The starting design was a 64-residue minibinder against a Vibrio protein, the DNA-directed RNA polymerase subunit alpha C-terminal domain-containing protein. All structures and binding outcomes described here were computed, and none was measured.

Target sequence, possibly a single domain: MKKQYLVSNHSFIQRSIKGLVIPPYAKDIPVSESLFNELKLLYPNILKYKVVEGEETQQSQEPEAEKATQKDALTLVAELELSASVNKALQTAQITEISQLTEMTSEDVIAVKGIAEAGLNEIVAALNAIGLTLKEGE

Starting binder sequence: QNYRPMIRYAMREAIRYLRLYNRSTSPRDRIIYMKYVDIYDEVVVKLRDEEEREEGARRFRALQ

Folding the sequences together gives this model.
Amino acid sequence: MKKQYLVSNHSFIQRSIKGLVIPPYAKDIPVSESLFNELKLLYPNILKYKVVEGEETQQSQEPEAEKATQKDALTLVAELELSASVNKALQTAQITEISQLTEMTSEDVIAVKGIAEAGLNEIVAALNAIGLTLKEGE
Amino acid sequence: QNYRPMIRYAMREAIRYLRLYNRSTSPRDRIIYMKYVDIYDEVVVKLRDEEEREEGARRFRALQ
């Protein structure tokens, strides 16, 4: 019986080690035993660790099948954990995808009905949490 | 307990220090900033885990 070493990221921050990228909220990423043990030393409290018996997660499609898990975490504005008022304002303006936010300047965001300076600050902070920014404007 | 304001605060602090880390060229300052990022990131994870446990307990009682 081969063991499977799985790591899940319970953090909103991406972590990288030795070429392995662990996206925000990624679940059950297979890693080598060596890397598994190294990650437990580095990130004992923000990553979760699981060992399972079997080979099902070692199917050859694991790395190519899905950037979908990362894509899902980065696609919807609702996943940014914004306040209810900011979420409502963006949804009312039909801004539901993060890619729409990253194409807006800070001036464009503040122009959205229902978003003031505090709402803009929340949006900027949430985007920066996942490595993104609003569009650079003048 | 209302965990959302505490989670939001910790996320903002982690993001603020991550921005400082990314903009700094000082090796000493980068080490310090990343330590603060890690501290607040752990707080976010801990608070979210606790919020989830309390929500689970609430749902269990509602099923009784």

The binder met the target with two helices. On helix 1, Met11, Ala14 and Ile15 gathered around target Phe12, and Ile15 also reached target Ala129. On helix 2, Val44 lay against the same phenylalanine, Val45 against target His10, Ser11 and Ile46, and Glu42 against target Asn45.

Helix 2 also supplied the polar links. Binder Asp38 and Asp41 formed salt bridges with target Arg15, and Asp41 additionally hydrogen-bonded to target Ser11 and touched Ile13 and Ile46. Binder Arg48 hydrogen-bonded to target Tyr25, while binder Asp49 paired with target Lys48.

## Design 1: Asp41→Met

With Asp41→Met in place, the binder was predicted to fall far short of the starting design. Methionine could in principle suit target Ile13 and Ile46, but it lacks the carboxylate that had engaged Ser11 and Arg15. No reliable pose emerged, so blaming those lost polar links is an inference.

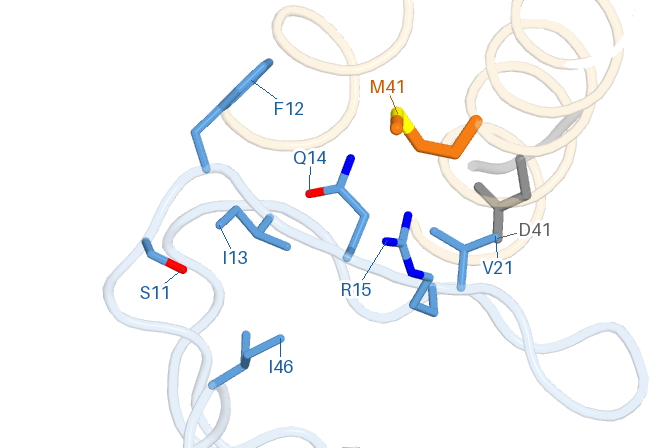
Asp41→Met near target Ser11, Ile13, Arg15 and Ile46, with the old side chain gray, the new one orange and target residues blue. The close-ups each come from a single predicted structure, whose polar contacts are dashed; the text counts only contacts that most of the models share.

## Design 2: Asp41→Ser

The Asp41→Ser variant was predicted to bind less tightly than the starting design, and its placement was uncertain. Serine can still form hydrogen bonds, but it is shorter and uncharged, so it probably could not make up for the salt bridge to target Arg15.

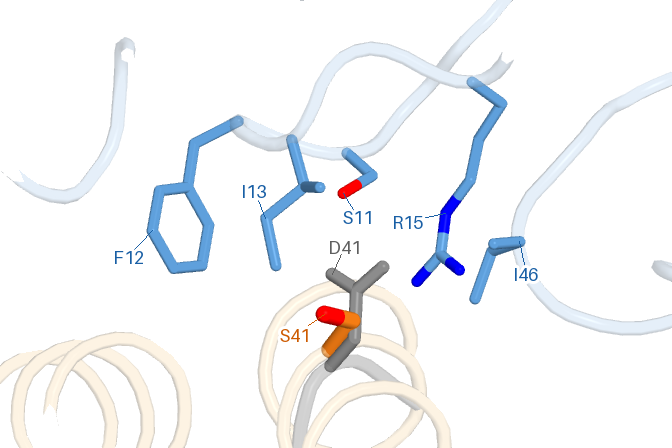
Asp41→Ser laid onto the earlier pose, beside target Ser11 and Arg15.

## Design 3: Asp49→Glu

For Asp49→Glu, the model reported improved binding, and this became the best design so far. The salt bridge from helix 2 to target Lys48 persisted while the pose shifted. Glutamate's extra methylene may have let the binder settle differently without giving up that charge pair.

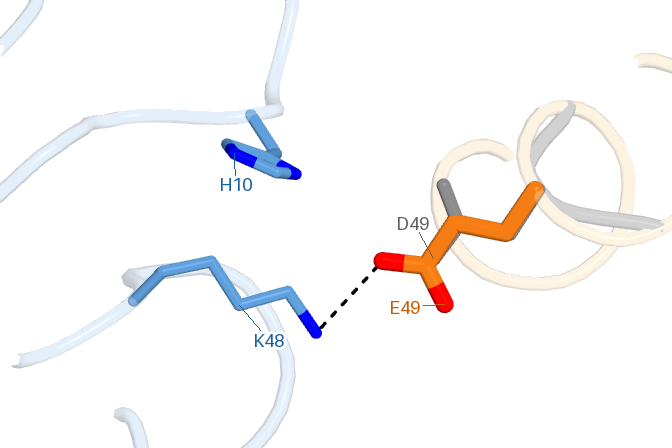
Asp49→Glu beside target His10 and Lys48, with the old binder laid onto the new pose.

## Design 4: Val45→Gln

Following Val45→Gln, the binder was expected to bind far less tightly than the best design so far. Valine had nestled against target His10, Ser11 and Ile46. A longer, polar side chain plausibly fitted that spot poorly, although there was no dependable pose to confirm it.

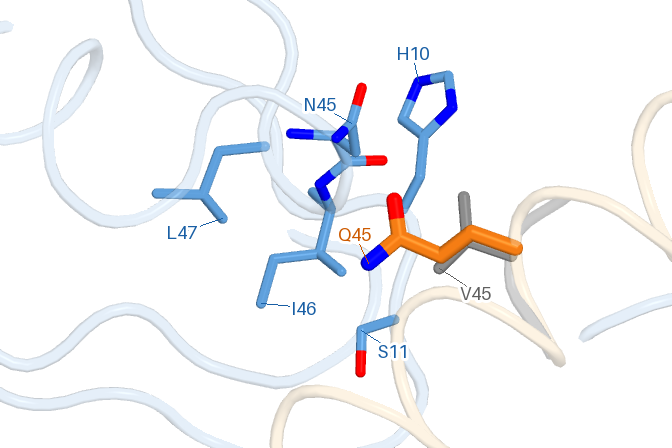
Val45→Gln laid onto the earlier pose, near target His10, Ser11 and Ile46.

## Design 5: Met11→Leu

With Met11→Leu, the modelled binder greatly underperformed the best design so far and could not be placed reliably. Methionine had reached from helix 1 to target Phe12. Both side chains are hydrophobic, which suggests that methionine's reach or unbranched shape mattered against the ring.

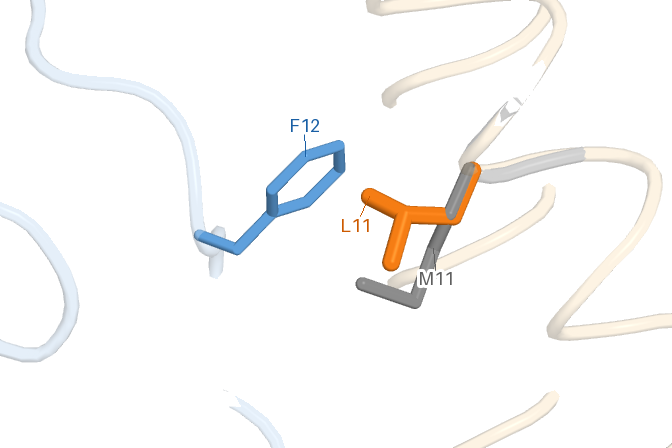
Met11→Leu laid onto the earlier pose, next to target Phe12.

## Design 6: Asp41→Val

The Asp41→Val variant had far weaker computed binding than the best design so far, with no trustworthy pose. Valine can reproduce neither the hydrogen bond to target Ser11 nor the salt bridge to Arg15, and its greasy surface apparently did not compensate.

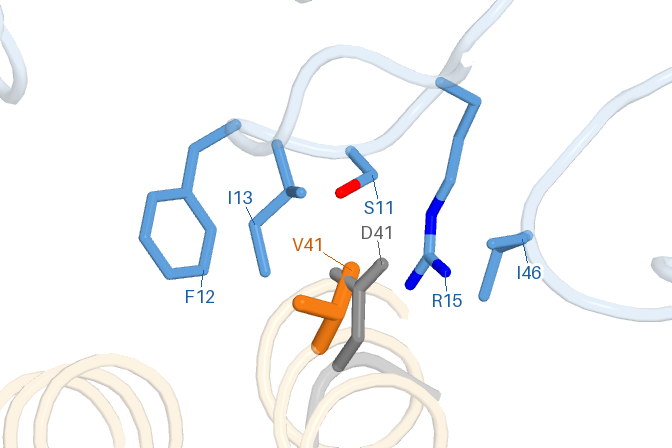
Asp41→Val laid onto the earlier pose, among target Ser11, Ile13, Arg15 and Ile46.

## Design 7: Val37→Asp

The prediction for Val37→Asp was severely impaired binding. This helix 2 valine had only grazed target Ile13 and Arg15, and the variant's pose was unresolved, so the contacts do not explain so large a loss. A further acid beside binder Asp38 and Asp41 may have crowded like charges.

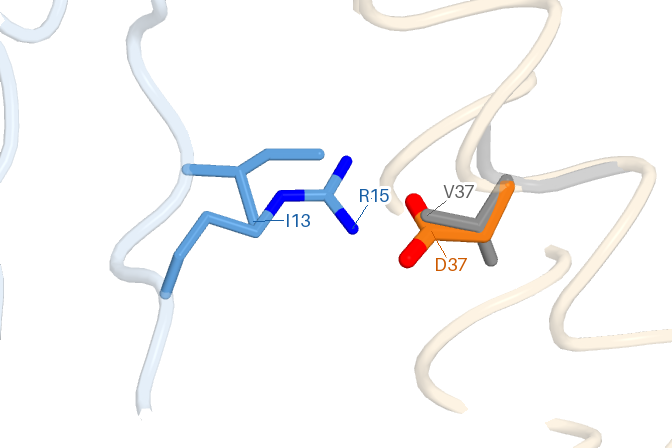
Val37→Asp laid onto the earlier pose, near target Ile13 and Arg15.

## Design 8: Asp41→Trp

After Asp41→Trp, the binder was expected to hold the target far more weakly, and no convincing arrangement was found. The substitution removed the charge facing target Arg15, and the bulky indole was probably also hard to fit among target Ser11, Ile13 and Ile46.

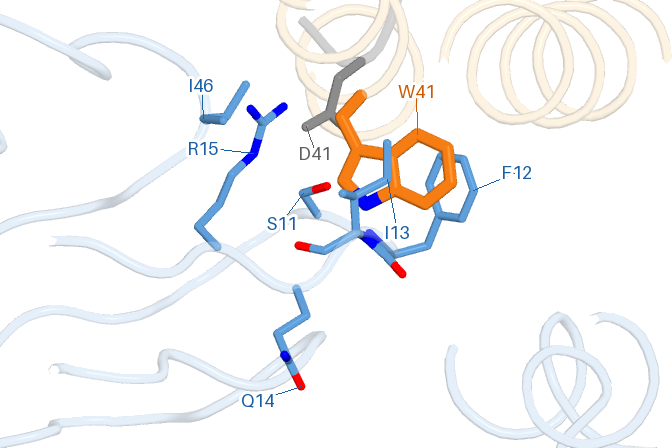
Asp41→Trp laid onto the earlier pose, with target Ser11, Ile13, Arg15 and Ile46.

## Design 9: Asp41→Glu

With Asp41→Glu in place, predicted binding fell far below that of the best design so far, and the pose was uncertain. Glutamate kept the negative charge, so charge alone was not enough. Aspartate's shorter length probably positioned its carboxylate to meet target Ser11 and Arg15 together.

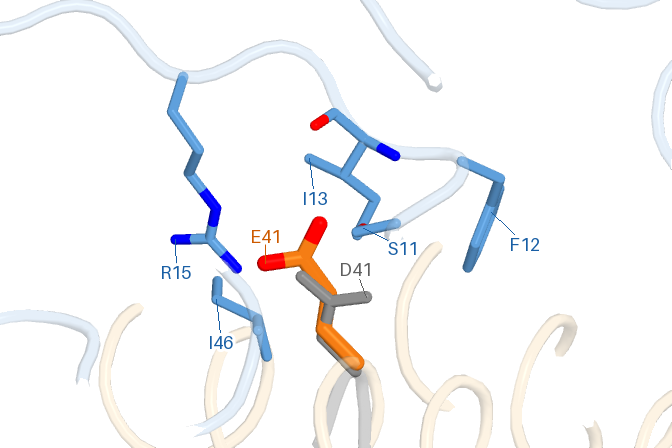
Asp41→Glu laid onto the earlier pose, beside target Ser11 and Arg15.

## Design 10: Glu13→Gln

The Glu13→Gln variant was predicted to bind more tightly than the best design so far, and the substitution was carried forward with Glu49. Neither side chain at this helix 1 position touched the target consistently. However, binder Arg12 gained packing and a salt bridge with target Glu81, and binder Ile15 reached target Leu80, while binder Lys46 left target Asn45. The benefit was probably indirect: removing an acid may have eased the helix's approach to an acidic stretch of the target.

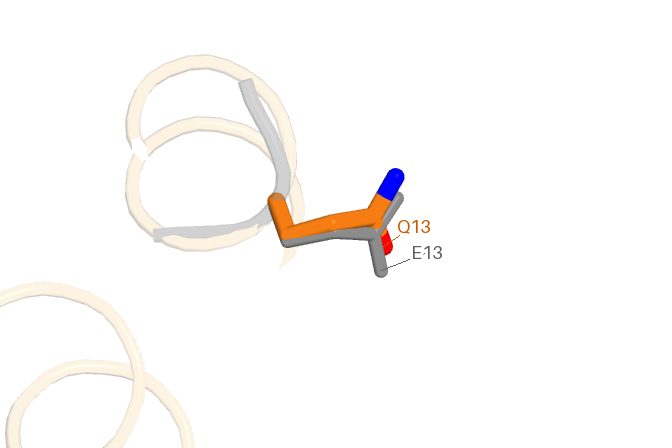
Glu13→Gln with the old binder laid onto the new pose and no target residue close enough to draw.

## Design 11: Glu42→Asp

Modelling of Glu42→Asp gave essentially unaltered binding, and Glu42 stayed. Glutamate had rested against target Asn45 and Ile46. The shorter aspartate lost Ile46 but kept Asn45 and added a backbone hydrogen bond with it. Binder Lys46 also regained target Asn45, while binder Arg4 came near the like-charged target Lys71. These changes may have cancelled out.

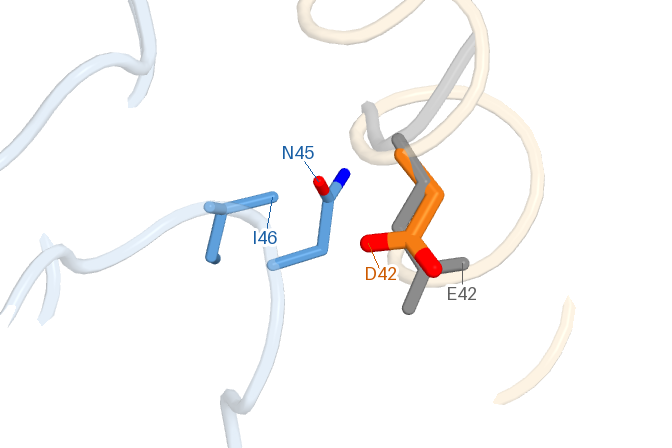
Asp replacing Glu at binder position 42, beside target Asn45 and Ile46.

## Design 12: Arg12→Met

Following Arg12→Met, the binder was expected to bind less tightly. Arginine had lain against target Glu81 and formed a salt bridge with it, whereas methionine leaned on target Glu79. Binder Ala14 gained contact with target Phe12, but nonpolar packing seemed a poor exchange for a positive charge facing these acids.

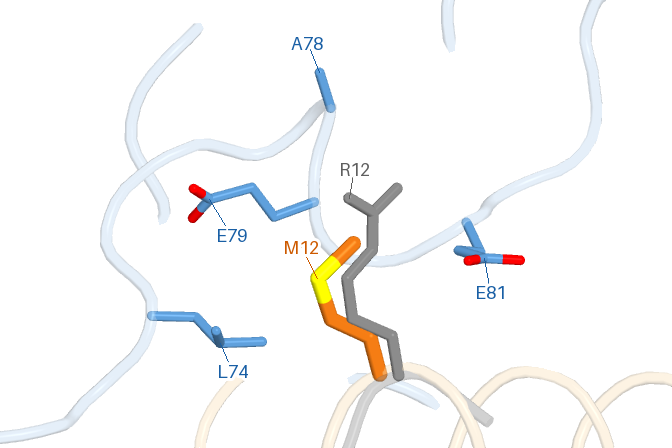
Arg12→Met near target Leu74, Ala78, Glu79 and Glu81.

## Design 13: Asp41→Val alongside Gln13

With Asp41→Val now added to the Gln13 design, the binder was predicted to do far worse than the best design so far and again lacked a reliable pose. The added helix 1 contacts apparently could not replace the polar links to target Ser11 and Arg15.

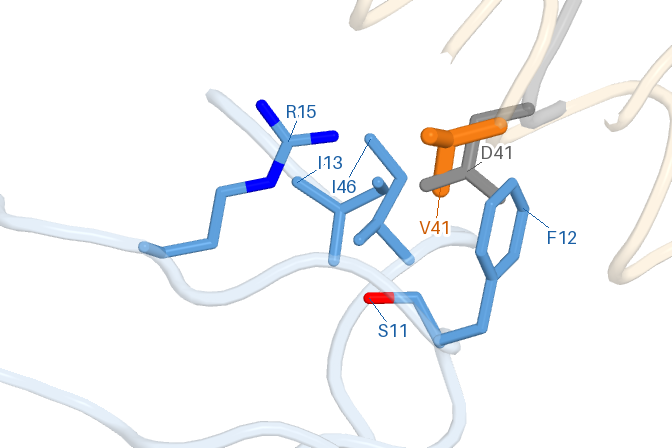
Asp41→Val among target Ser11, Ile13, Arg15 and Ile46.

## Design 14: Arg19→Trp

The Arg19→Trp variant had weaker computed binding than the best design so far. Arginine had only brushed target Glu81, Leu82, Ser83 and Glu122, while tryptophan settled against Glu122. Binder Arg48 gained a hydrogen bond to target Tyr25, but binder Ile15 lost target Leu80. The large ring may have nudged helix 1, or the positive charge may have been useful even at a distance from the acids.

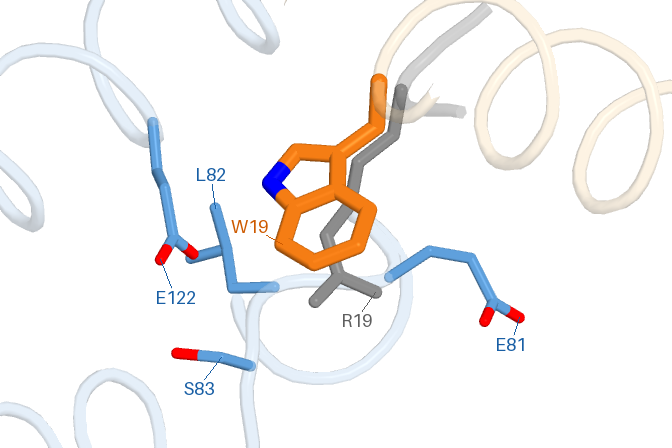
Arg19→Trp near target Glu81, Leu82, Ser83 and Glu122.

## Design 15: Ile15→Met

For Ile15→Met, the model reported improved binding, and Met15 joined Gln13 and Glu49 in the best design so far. Isoleucine had touched target Phe12, Leu80 and Glu81. Methionine kept these and extended to Leu74, Ala126 and Ile130, suggesting that its longer, flexible chain filled this hydrophobic site more fully. Binder Met11 also gained target Ala73 and binder Arg19 gained target Leu82, though binder Val45 lost target Ile46.

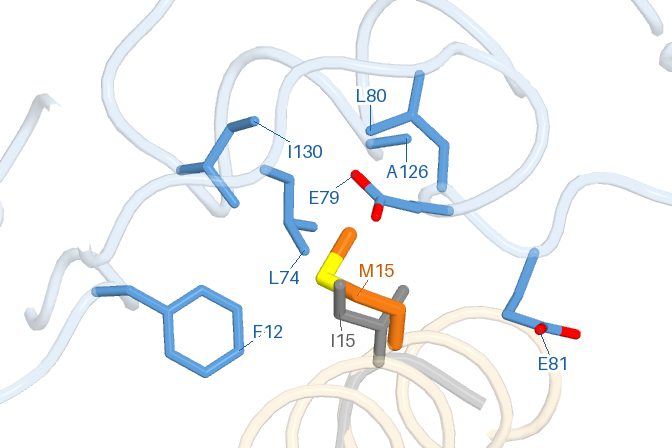
Ile15→Met among target Phe12, Leu74, Leu80, Ala126 and Ile130.

## Design 16: Asp38→Asn

After Asp38→Asn, the binder was expected to bind about as tightly as the best design so far, and Asp38 was retained. The salt bridge with target Arg15 became a hydrogen bond, and asparagine also touched target Ile46. A neutral partner may have sufficed because binder Asp41 still supplied a countercharge.

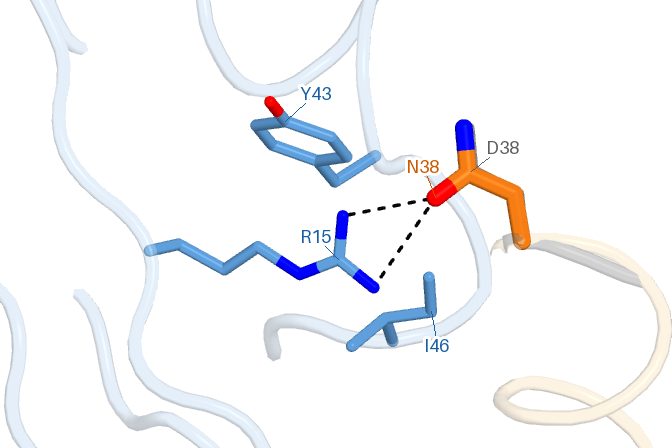
Asp38→Asn beside target Arg15, Tyr43 and Ile46.

## Design 17: Asp41→Ser alongside Met15

With Asp41→Ser in the Met15 design, the modelled binder fell far behind the best design so far, and its position was uncertain. Even with fuller packing on helix 1, a small hydroxyl seemed unable to stand in for the carboxylate between target Ser11 and Arg15.

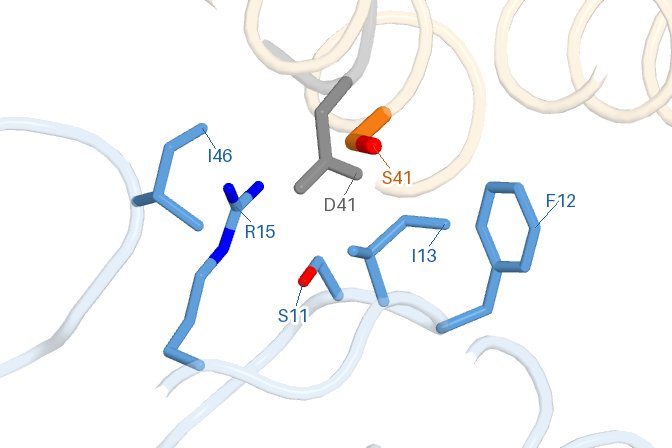
Asp41→Ser near target Ser11, Ile13, Arg15 and Ile46.

## Design 18: Arg8→Met

The Arg8→Met variant was predicted to bind about as tightly as the best design so far and was not adopted. A hydrogen bond from helix 1 to the backbone of target Ala73 gave way to packing against target Leu74 and Glu79. Binder Arg4 lost its hydrogen bond to the backbone of target Lys71, and binder Met11 lost target Ala73. The new packing presumably offset those losses.

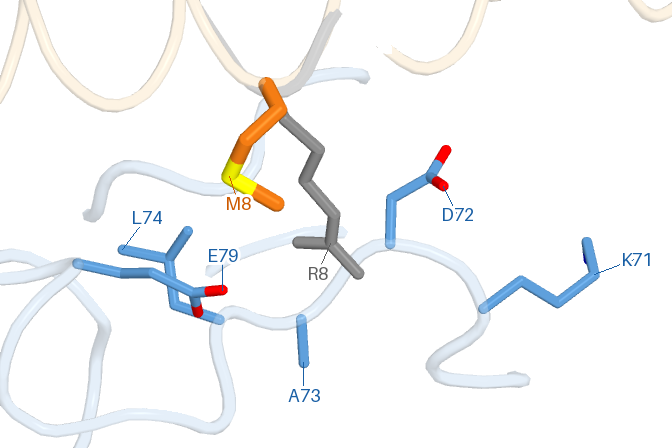
Arg8→Met near target Lys71, Ala73, Leu74 and Glu79.

## Design 19: Arg48→Tyr

The prediction for Arg48→Tyr was roughly unchanged binding, so binder Arg48 stayed. On the target, arginine had hydrogen-bonded to Tyr25 and the His10 backbone and formed a salt bridge with Asp72. Tyrosine instead lay against target Lys71 and hydrogen-bonded to the Asp72 backbone. Binder Arg4 lost its bond to the target Lys71 backbone, and binder Met11 lost target Ala73. The contacts do not readily explain why this cost so little.

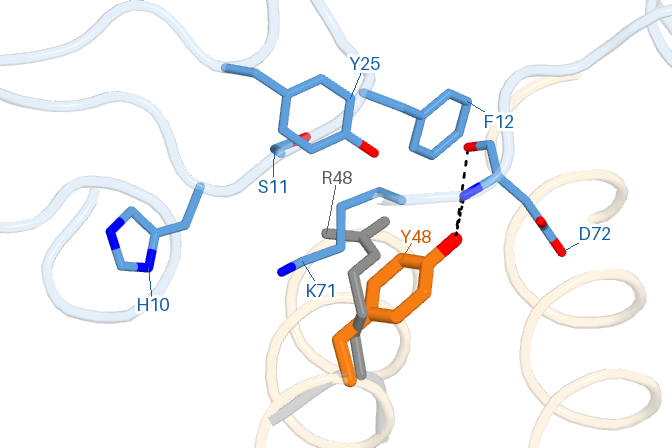
Arg48→Tyr among target His10, Tyr25, Lys71 and Asp72.

## The final design and what the target wants

The best design overall carried Glu13→Gln/Ile15→Met/Asp49→Glu. It was predicted to bind far better than the starting design, with a confidently modelled interface.

Final binder sequence: QNYRPMIRYAMRQAMRYLRLYNRSTSPRDRIIYMKYVDIYDEVVVKLREEEEREEGARRFRALQ

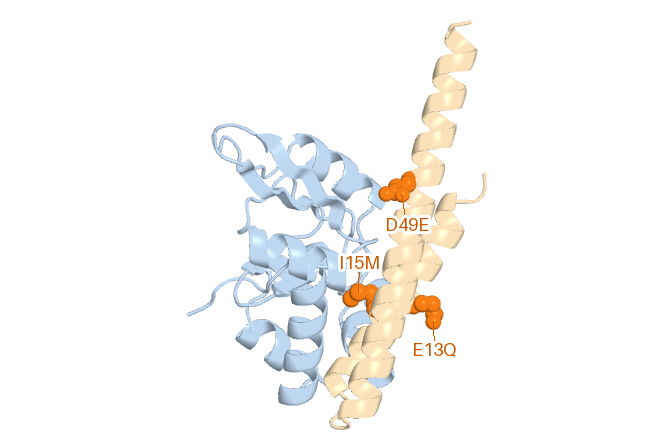
The whole final complex, with the target pale blue, the binder pale orange and the side chains of Glu13→Gln/Ile15→Met/Asp49→Glu as orange spheres.

The predictions most consistently favored aspartate at binder position 41, engaging target Ser11 and Arg15. Methionine, serine, valine, tryptophan and even glutamate all did worse there. They also favored hydrophobic side chains of particular shapes: methionine over leucine at binder position 11, against target Phe12; methionine over isoleucine at 15, reaching target Leu74, Ala126 and Ile130; and compact valine over glutamine at 45.

Around that core, the predictions favored complementary charge, with glutamate at binder position 49 for target Lys48 and arginines at 12 and 19 near target Glu81. Neutral glutamine was preferred to glutamate at binder position 13. Methionine at 12, tryptophan at 19 and aspartate at 37 were choices to avoid, and the results at 13 and 37 showed that positions with little direct contact could still matter. Binder positions 8, 38, 42 and 48 each tolerated the one alternative tried, with no clear change in predicted binding.